The target was a tetratricopeptide repeat protein from Microbacteriaceae.

Target sequence: MRSSDALNEKVALLRLVGRLDEAWDMANLALRQARFSADREEICLARIRRAMVQRDLGKPETALIDLTSCVDEARSHEWAVAEALALLERGKLQFGLGEYKAALIDFRAAVTIRVRIGASASDIDNAMMATAIAESFVDEL

Starting minibinder sequence: MYTQEETKILFEKSLKKPEPVMKDQKDKLEELKKEFMDAYNNGLPPEELFKLLNNIMMKVLKLTEPK

Computed backbone of the complex, before any changes:
């Protein structure tokens, strides 16, 4: 489903420039298209990306519920790429809420998965940088 | 809670690890560093300074997102 790549890129850009209502509409469109394809891992990934928009919109409770559901689903289906992404993004949400220990647990889990599956150096480094930041806050507390 | 000085120390420690590899990420990181130091030098109350630190670190975490 590669036309969804264009939608996902648009969502990321709209988030970056702060057009969050448009990002939300586009993320919902991307999720509907993923559901039409019936690719379950792509549906899980689309749900994660929509939750990132919810986080940006200042709806952390809803985003936390959705990301937790995505972690559980990806883990149960052994979708390692989706599981690592959901953990990383839930960790960022937890960090923003001041839950630094919870964030650290999620970030470390994402690093472990990405190393295990041989993810790109960039993806592993991103998770390792998030881990280091959270460690600083936990160690000072 | 942290004092202003303790928050500044935490800020400096937390930025030690992020090593931007892209020029635009480096520029953004320098903007964030300036934002914090301006607030610190202007005497922002400790609770507000820590809140700002948390928001800045969230922005630094976003620099780890793939393009």
């Amino acid at each position: 489903m590669r036309s969804s790549d264009a939608l996902n890129e648009k969502v990321a850009l709209l988030r970056l420039v702060g057009r969050l209502d448009e990002a939300w509409d586009m993320a919902n469109l991307a999720l509907r298209q993923a559901r039409f394809s019936a690719d379950r891992e792509e549906i899980c990934l689309a749900r994660i990306r929509r939750a990132m928009v919810q986080r940006d919109l200042g709806k952390p409770e809803t985003a936390l519920i959705d990301l937790t559901s995505c972690v559980d689903e990806a883990r149960s289906h052994e979708w390692a790429v989706a599981e690592a992404l959901a953990l990383l993004e839930r960790g960022k949400l937890q960090f923003g809420l001041g839950e630094y220990k919870a964030a650290l647990i999620d970030f470390r889990a994402a690093v472990t998965i990405r190393v295990r599956i041989g993810a790109s150096a960039s993806d592993i480094d991103n998770a390792m940088m998030a881990t280091a930041i959270a460690e600083s806050f936990v160690d000072e507390l | 809670m942290y004092t202003q000085e303790e928050t500044k120390i935490l800020f400096e420690k937390s930025l030690k690890k992020p090593e931007p590899v892209m020029k635009d990420q480096k520029d953004k990181l320098e903007e964030l560093k300036k934002e914090f130091m301006d607030a610190y030098n202007n005497g922002l109350p400790p609770e507000e300074l820590f809140k700002l630190l948390n928001n800045i670190m969230m922005k630094v975490l976003k620099l780890t997102e793939p393009k």

Every structure and binding outcome here came from computation, and nothing was measured.

Introducing glutamate 65 to histidine into the binder sharply lowered its predicted affinity relative to the parent, meaning the best design so far. The glutamate, in a loop after helix 3, had formed salt bridges with the target's Arg15, Arg55 and Lys92, close to its Glu89. The candidate could not be placed reliably on the target, perhaps because a bulky, mostly neutral ring fitted poorly among those charges.

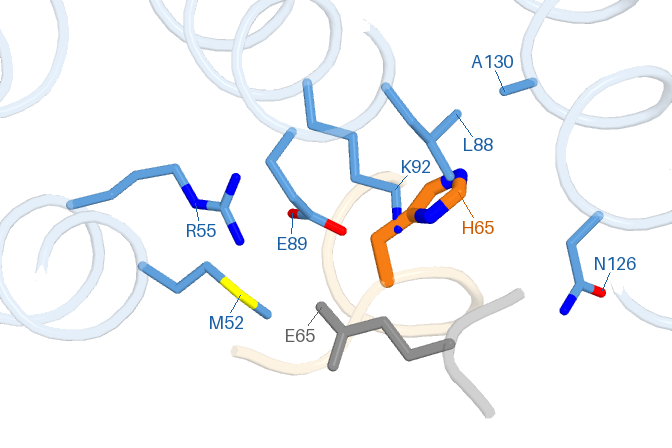
Glutamate 65 to histidine is laid onto the parent's pose, with the old side chain gray, the new one orange, and target residues including Arg55, Glu89 and Lys92 blue. The close-ups each come from a single predicted structure, whose polar contacts are dashed; only those that persist from model to model count as bonds in the text.

Compared with the parent, the asparagine 54 to aspartate candidate was predicted to bind far more weakly. The asparagine, on helix 3, had hydrogen-bonded to the target's Tyr100. No dependable complex emerged, but since aspartate has nearly the same shape, its charge or its inability to donate a hydrogen bond was the likely problem.

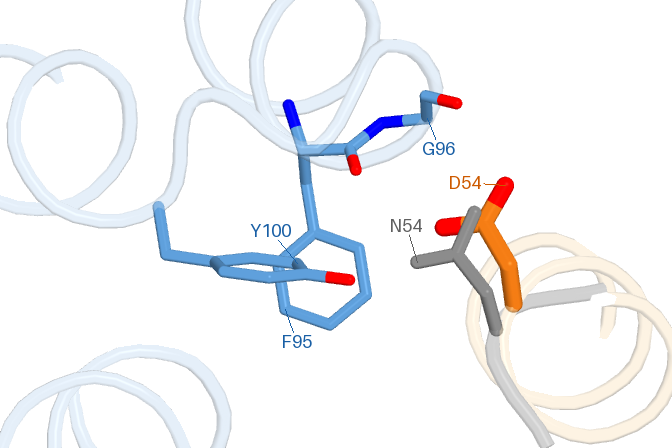
Asparagine 54 to aspartate is shown beside the target's Phe95, Gly96 and Tyr100.

For leucine 10 to glutamate, lysine 13 to tyrosine and glutamate 65 to aspartate together, the computed verdict was strongly destabilizing for binding. On helix 1, the leucine had rested against the target's Ser136, Phe137 and Glu140, and the lysine had paired with that same Glu140. Charging a hydrophobic contact, removing a salt bridge or shortening the loop's acidic side chain could each have hurt.

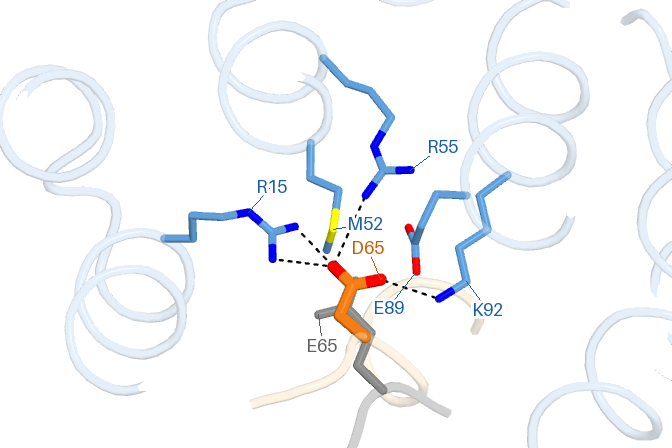
Glutamate 65 to aspartate appears among the target's Arg15, Arg55, Glu89 and Lys92.

Changing methionine 58 to tyrosine and threonine 64 to serine greatly reduced predicted affinity. From helix 3, the methionine had lain against the target's Lys92, Phe95 and Gly96, and the threonine against its Asn126 and Met129. The new arrangement was uncertain; a rigid ring may have crowded the first site, or a missing methyl group loosened the second.

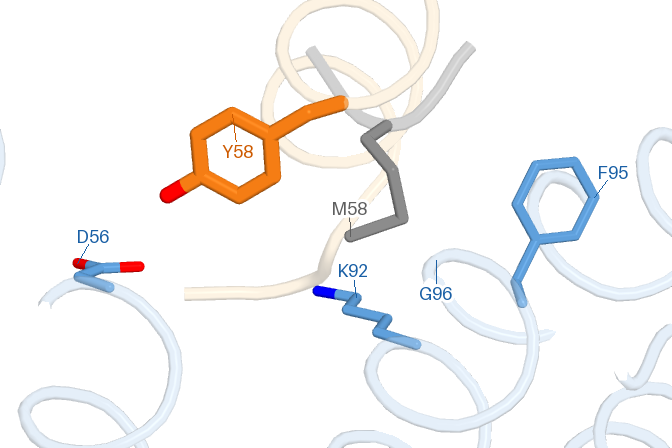
Methionine 58 to tyrosine is drawn with the target's Asp56, Lys92, Phe95 and Gly96.

Against the parent, a candidate with leucine 61 to valine and glutamate 65 to glutamine was modelled as binding much more weakly. The leucine, on helix 3, had sat among the target's Lys92, Phe95, Ala130 and Ile133. Valine may have underfilled that pocket, while glutamine gave up the loop residue's charge, but their effects could not be separated.

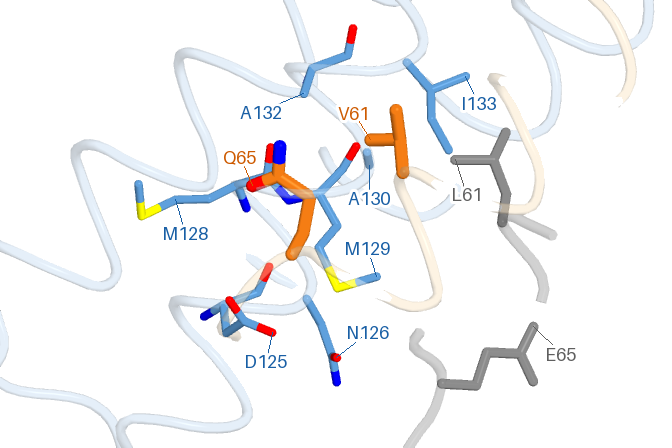
Glutamate 65 to glutamine and leucine 61 to valine appear with the target's Asn126, Met129, Ala130 and Ile133.

Leucine 10 to tryptophan was predicted to be highly destabilizing for binding. No clear binding mode replaced the leucine's fit against the target's Ser136, Phe137 and Glu140. Both side chains are hydrophobic, which suggested that size and shape mattered here too.

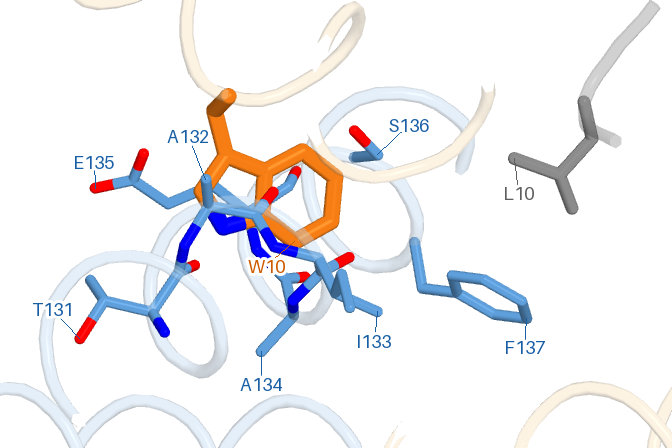
Leucine 10 to tryptophan is shown near the target's Ile133, Ser136 and Phe137.

Introducing lysine 13 to threonine and proline 66 to leucine lowered the expected affinity steeply. Threonine could not reproduce the lysine's salt bridge to the target's Glu140. The proline had only grazed the target's Asn126, though its rigidity may have steadied the binder's end loop. Either loss could have been responsible.

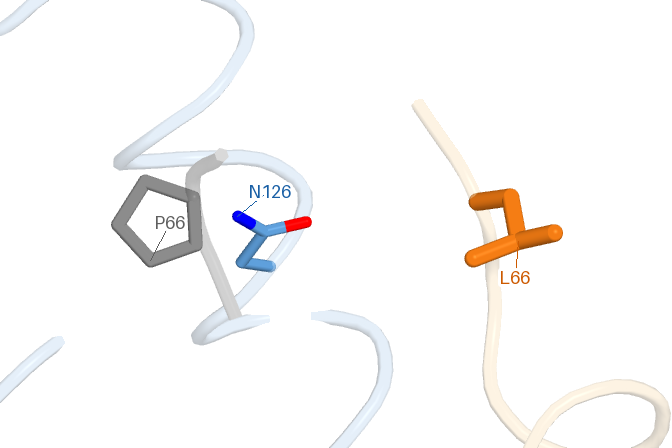
Proline 66 to leucine is drawn beside the target's Asn126.

Relative to the parent, the valine 60 to phenylalanine candidate bound far more weakly in the prediction. The valine, on helix 3, had made only glancing contact with the target's Ile133, so lost contacts explained little. The candidate's placement was unreliable, and there may simply have been no room for a ring.

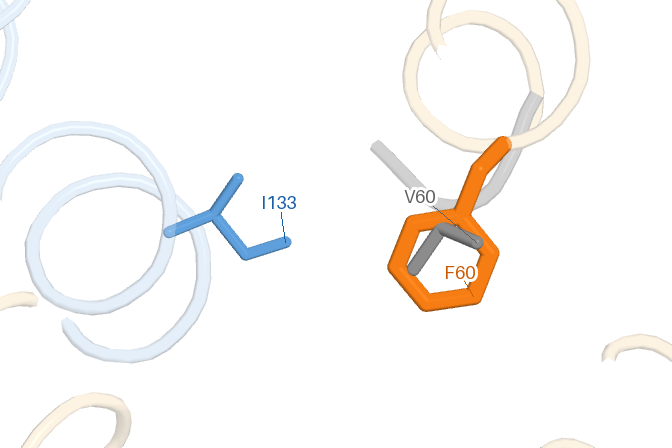
Valine 60 to phenylalanine appears next to the target's Ile133.

With leucine 53 to alanine, methionine 57 to glutamine and methionine 58 to isoleucine, the computed verdict was a large destabilization of binding. These helix 3 residues had together covered a mostly nonpolar target surface that included Phe95, Gly96, Ile133 and Phe137. Shrinking one, making another polar and branching the third probably disrupted that cover, although none could be blamed individually.

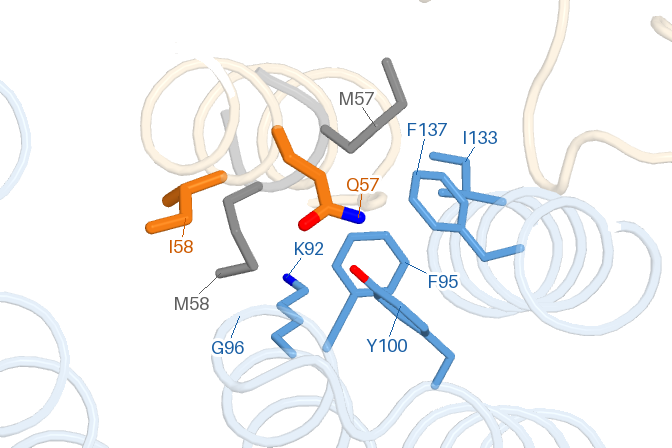
Methionine 57 to glutamine and methionine 58 to isoleucine are shown with the target's Phe95, Gly96, Ile133 and Phe137.

Changing methionine 57 to leucine alone cut predicted affinity severely. The methionine had touched the target's Phe95, Ile133 and Phe137, whereas leucine yielded no trustworthy complex. Although the exchange is usually considered conservative, a branched side chain may not have reached where the longer, more flexible one did.

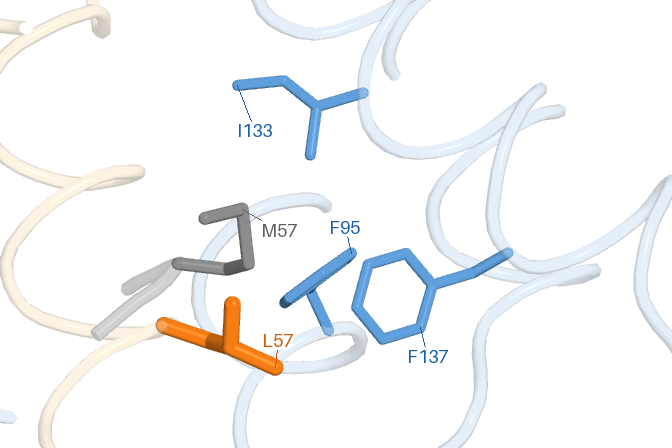
Methionine 57 to leucine is drawn among the target's Phe95, Ile133 and Phe137.

Set against the parent, the leucine 61 to phenylalanine candidate was predicted to bind more tightly. The ring kept the leucine's contacts with the target's Lys92, Phe95, Ala130 and Ile133 and also reached its Phe107, apparently filling an aromatic-lined pocket more completely. Nearby, the binder's Lys62 and Pro66 settled against the target's Arg15 and Asn126, respectively. This candidate replaced the starting design as the parent.

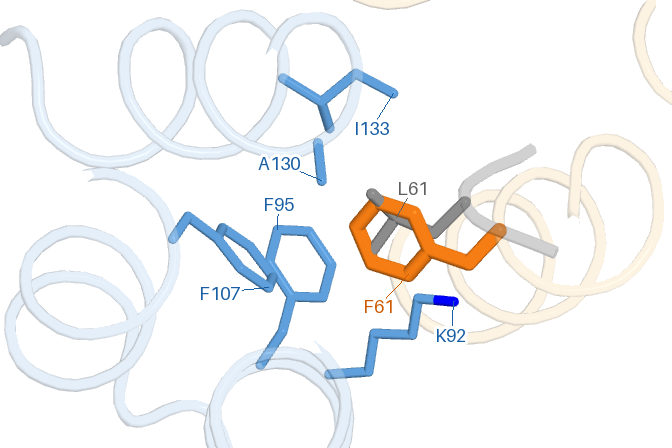
Leucine 61 to phenylalanine appears with the target's Lys92, Phe95, Phe107, Ala130 and Ile133.

For methionine 57 to tyrosine, the predicted effect on binding was strongly destabilizing. The methionine's neighbours on the target, Phe95, Ile133 and Phe137, might have seemed to suit a ring, yet no convincing complex formed. Taken with the leucine result, this suggested a need for a slender, adaptable side chain.

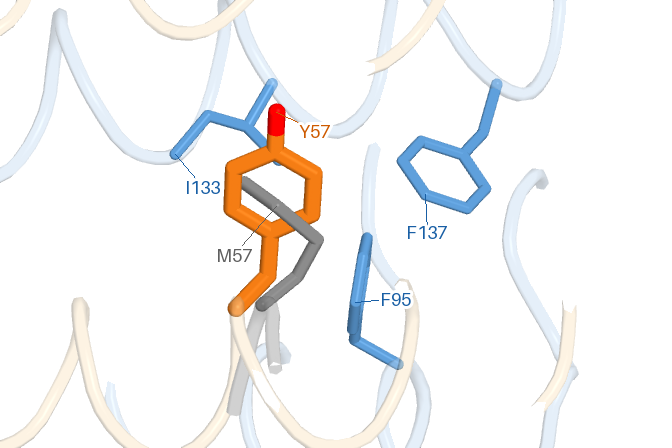
Methionine 57 to tyrosine is shown against the target's Phe95, Ile133 and Phe137.

Introducing leucine 63 to phenylalanine greatly lowered the modelled affinity. This helix 3 position went from brushing the target's Leu16 to resting against it, but the binder's Pro18 and Pro66 lost their respective contacts with the target's Met129 and Asn126. The local gain may have come at the price of shifting the binder.

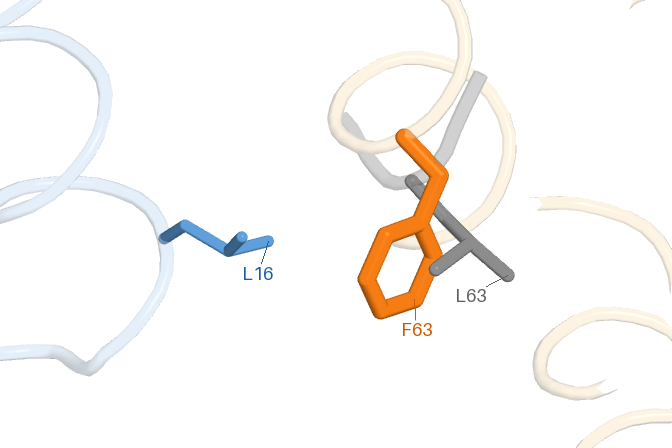
Leucine 63 to phenylalanine is drawn beside the target's Leu16.

Compared with the parent, a candidate carrying glutamate 6 to histidine and phenylalanine 61 to arginine was expected to bind far less tightly. The glutamate, on helix 1, had no lasting target contact, while the phenylalanine had occupied the pocket beside the target's Lys92 and Phe107. A positive charge in that largely nonpolar space was the likelier cause, though it was not tested alone.

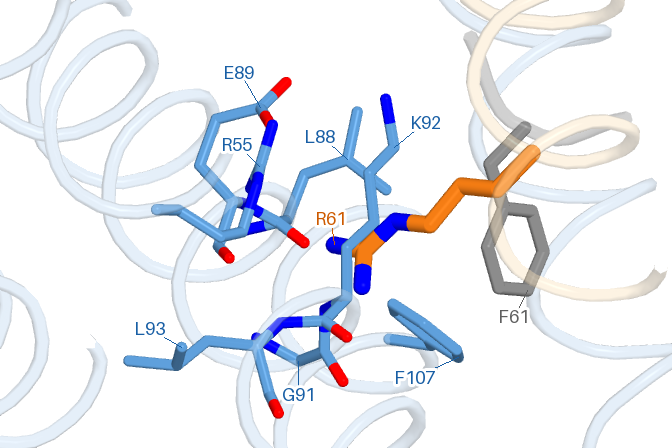
Phenylalanine 61 to arginine appears near the target's Arg55, Glu89, Lys92 and Phe107.

The computed verdict on valine 60 to lysine was a major loss of binding stability. The valine's slight contact with the target's Ile133 again offered little explanation, and the lysine's contacts were unresolved. Both replacements at this position were larger, which hinted at limited space.

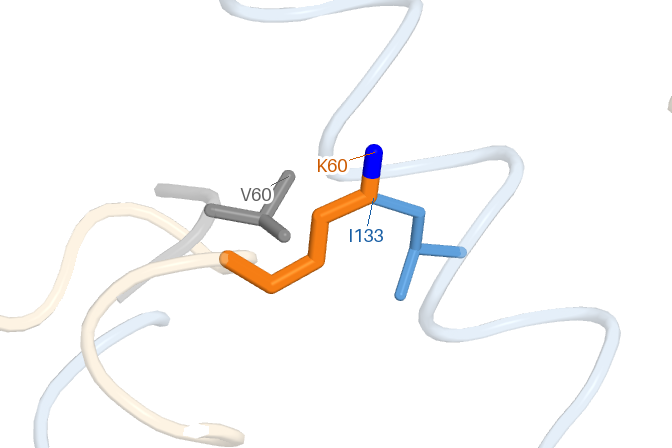
Valine 60 to lysine is shown next to the target's Ile133.

Introducing serine 14 to alanine, asparagine 54 to histidine and glutamate 65 to serine greatly raised predicted affinity. In the parent, the asparagine had hydrogen-bonded to the target's Tyr100 and Phe95 backbone. Histidine kept the Tyr100 bond, bonded to the target's Gly96 backbone instead, and laid its ring against all three residues. Alanine, like the serine before it on helix 1, only skimmed the target's Ile133, Ser136 and Phe137, while the binder's Val21 gained contact with the target's Met129.

The improvement came despite the loss of the salt bridges at binder position 65 and between the binder's Lys62 and the target's Asp56, so these were dispensable in this setting. Histidine's added packing was the most plausible contributor, but it was not isolated. All three substitutions were carried forward.

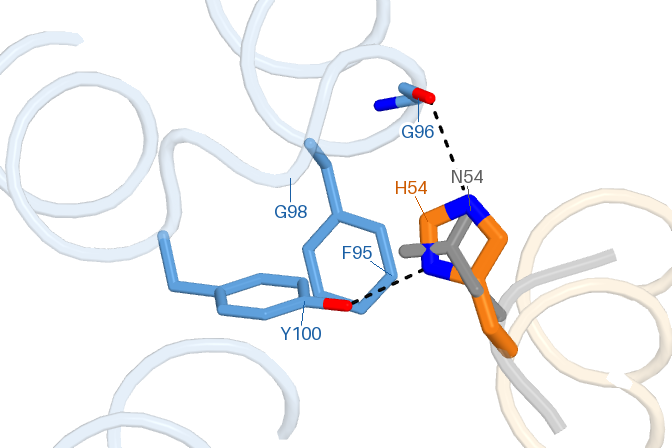
Asparagine 54 to histidine is drawn with the target's Phe95, Gly96, Gly98 and Tyr100.

Against this parent, the candidate with histidine 54 to asparagine, phenylalanine 61 to tyrosine and serine 65 to methionine was predicted to bind much more weakly. It removed the ring beside the target's Tyr100, added a hydroxyl to the ring facing its Phe107, and put a long nonpolar chain near its Arg15, Glu89 and Lys92. Without a reliable structure, any of these could have accounted for the drop.

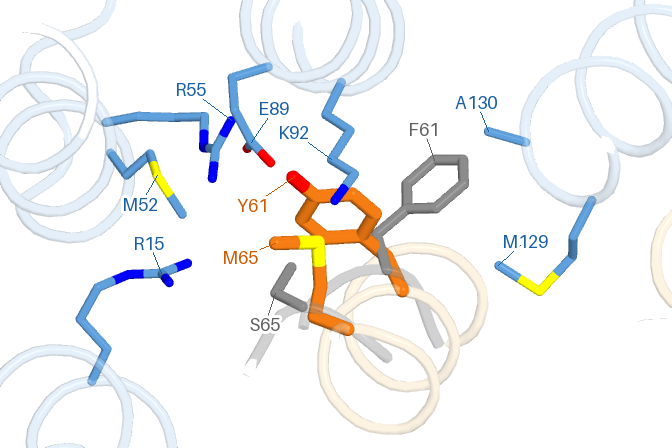
Phenylalanine 61 to tyrosine and serine 65 to methionine appear with the target's Arg15, Arg55, Glu89, Lys92 and Ala130.

For serine 65 to glutamate with lysine 67 to leucine, the computed verdict was stabilizing for binding. Where serine had made only faint contact, glutamate restored salt bridges to the target's Arg15 and Arg55. The binder's terminal lysine had scarcely reached the target's Asp123, whereas leucine lay against its Ala12. The binder's Lys62 also paired again with the target's Asp56. Charge pairing and nonpolar contact may both have helped, and both substitutions were kept.

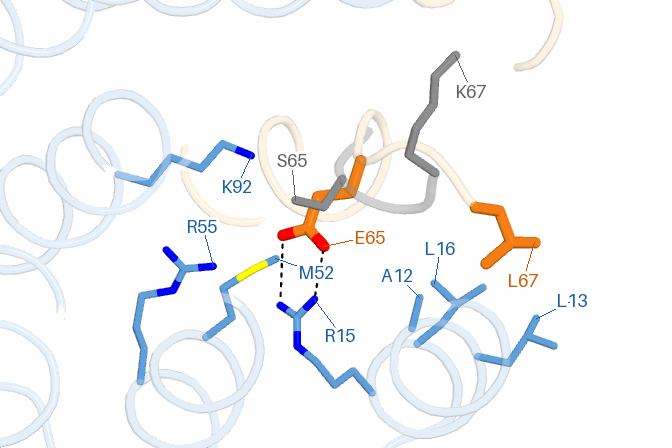
Serine 65 to glutamate and lysine 67 to leucine are shown with the target's Ala12, Arg15, Leu16 and Arg55.

That candidate was the best overall and was predicted to bind far more tightly than the starting design. It differed from the start by serine 14 to alanine, asparagine 54 to histidine, leucine 61 to phenylalanine and lysine 67 to leucine.

Final minibinder sequence: MYTQEETKILFEKALKKPEPVMKDQKDKLEELKKEFMDAYNNGLPPEELFKLLHNIMMKVFKLTEPL

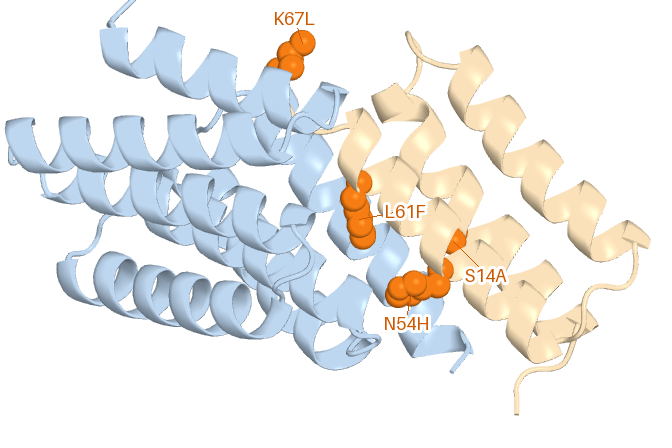
The whole final complex is shown with the target pale blue, the binder pale orange and the side chains that differ from the start as orange spheres.

The predictions favored a binder whose helix 3 closely covered the target's nonpolar surface around Phe95, Ile133 and Phe137. The clearest preferences on the binder were a flexible methionine at 57, a phenylalanine at 61 and a compact valine at 60. Histidine at 54, able both to pack and to hydrogen-bond, was favored as part of a combination, with the binder's Phe50, Leu53 and Met58 completing that face.

At the edges, the best model kept the binder's Tyr2, a moderately sized Leu10 and a positive Lys13 around the target's Glu140. At the binder's other end, it used Lys62 and Glu65 for charge pairing and Leu67 for nonpolar contact, although a small serine at 65 also served in one combination. The predictions argued against bigger rings at binder positions 10, 60 and 63, lysine at 60, branched or aromatic side chains at 57, aspartate at 54 and histidine at 65. From combined substitutions only, they also discouraged a smaller, more polar or charged side chain at 61.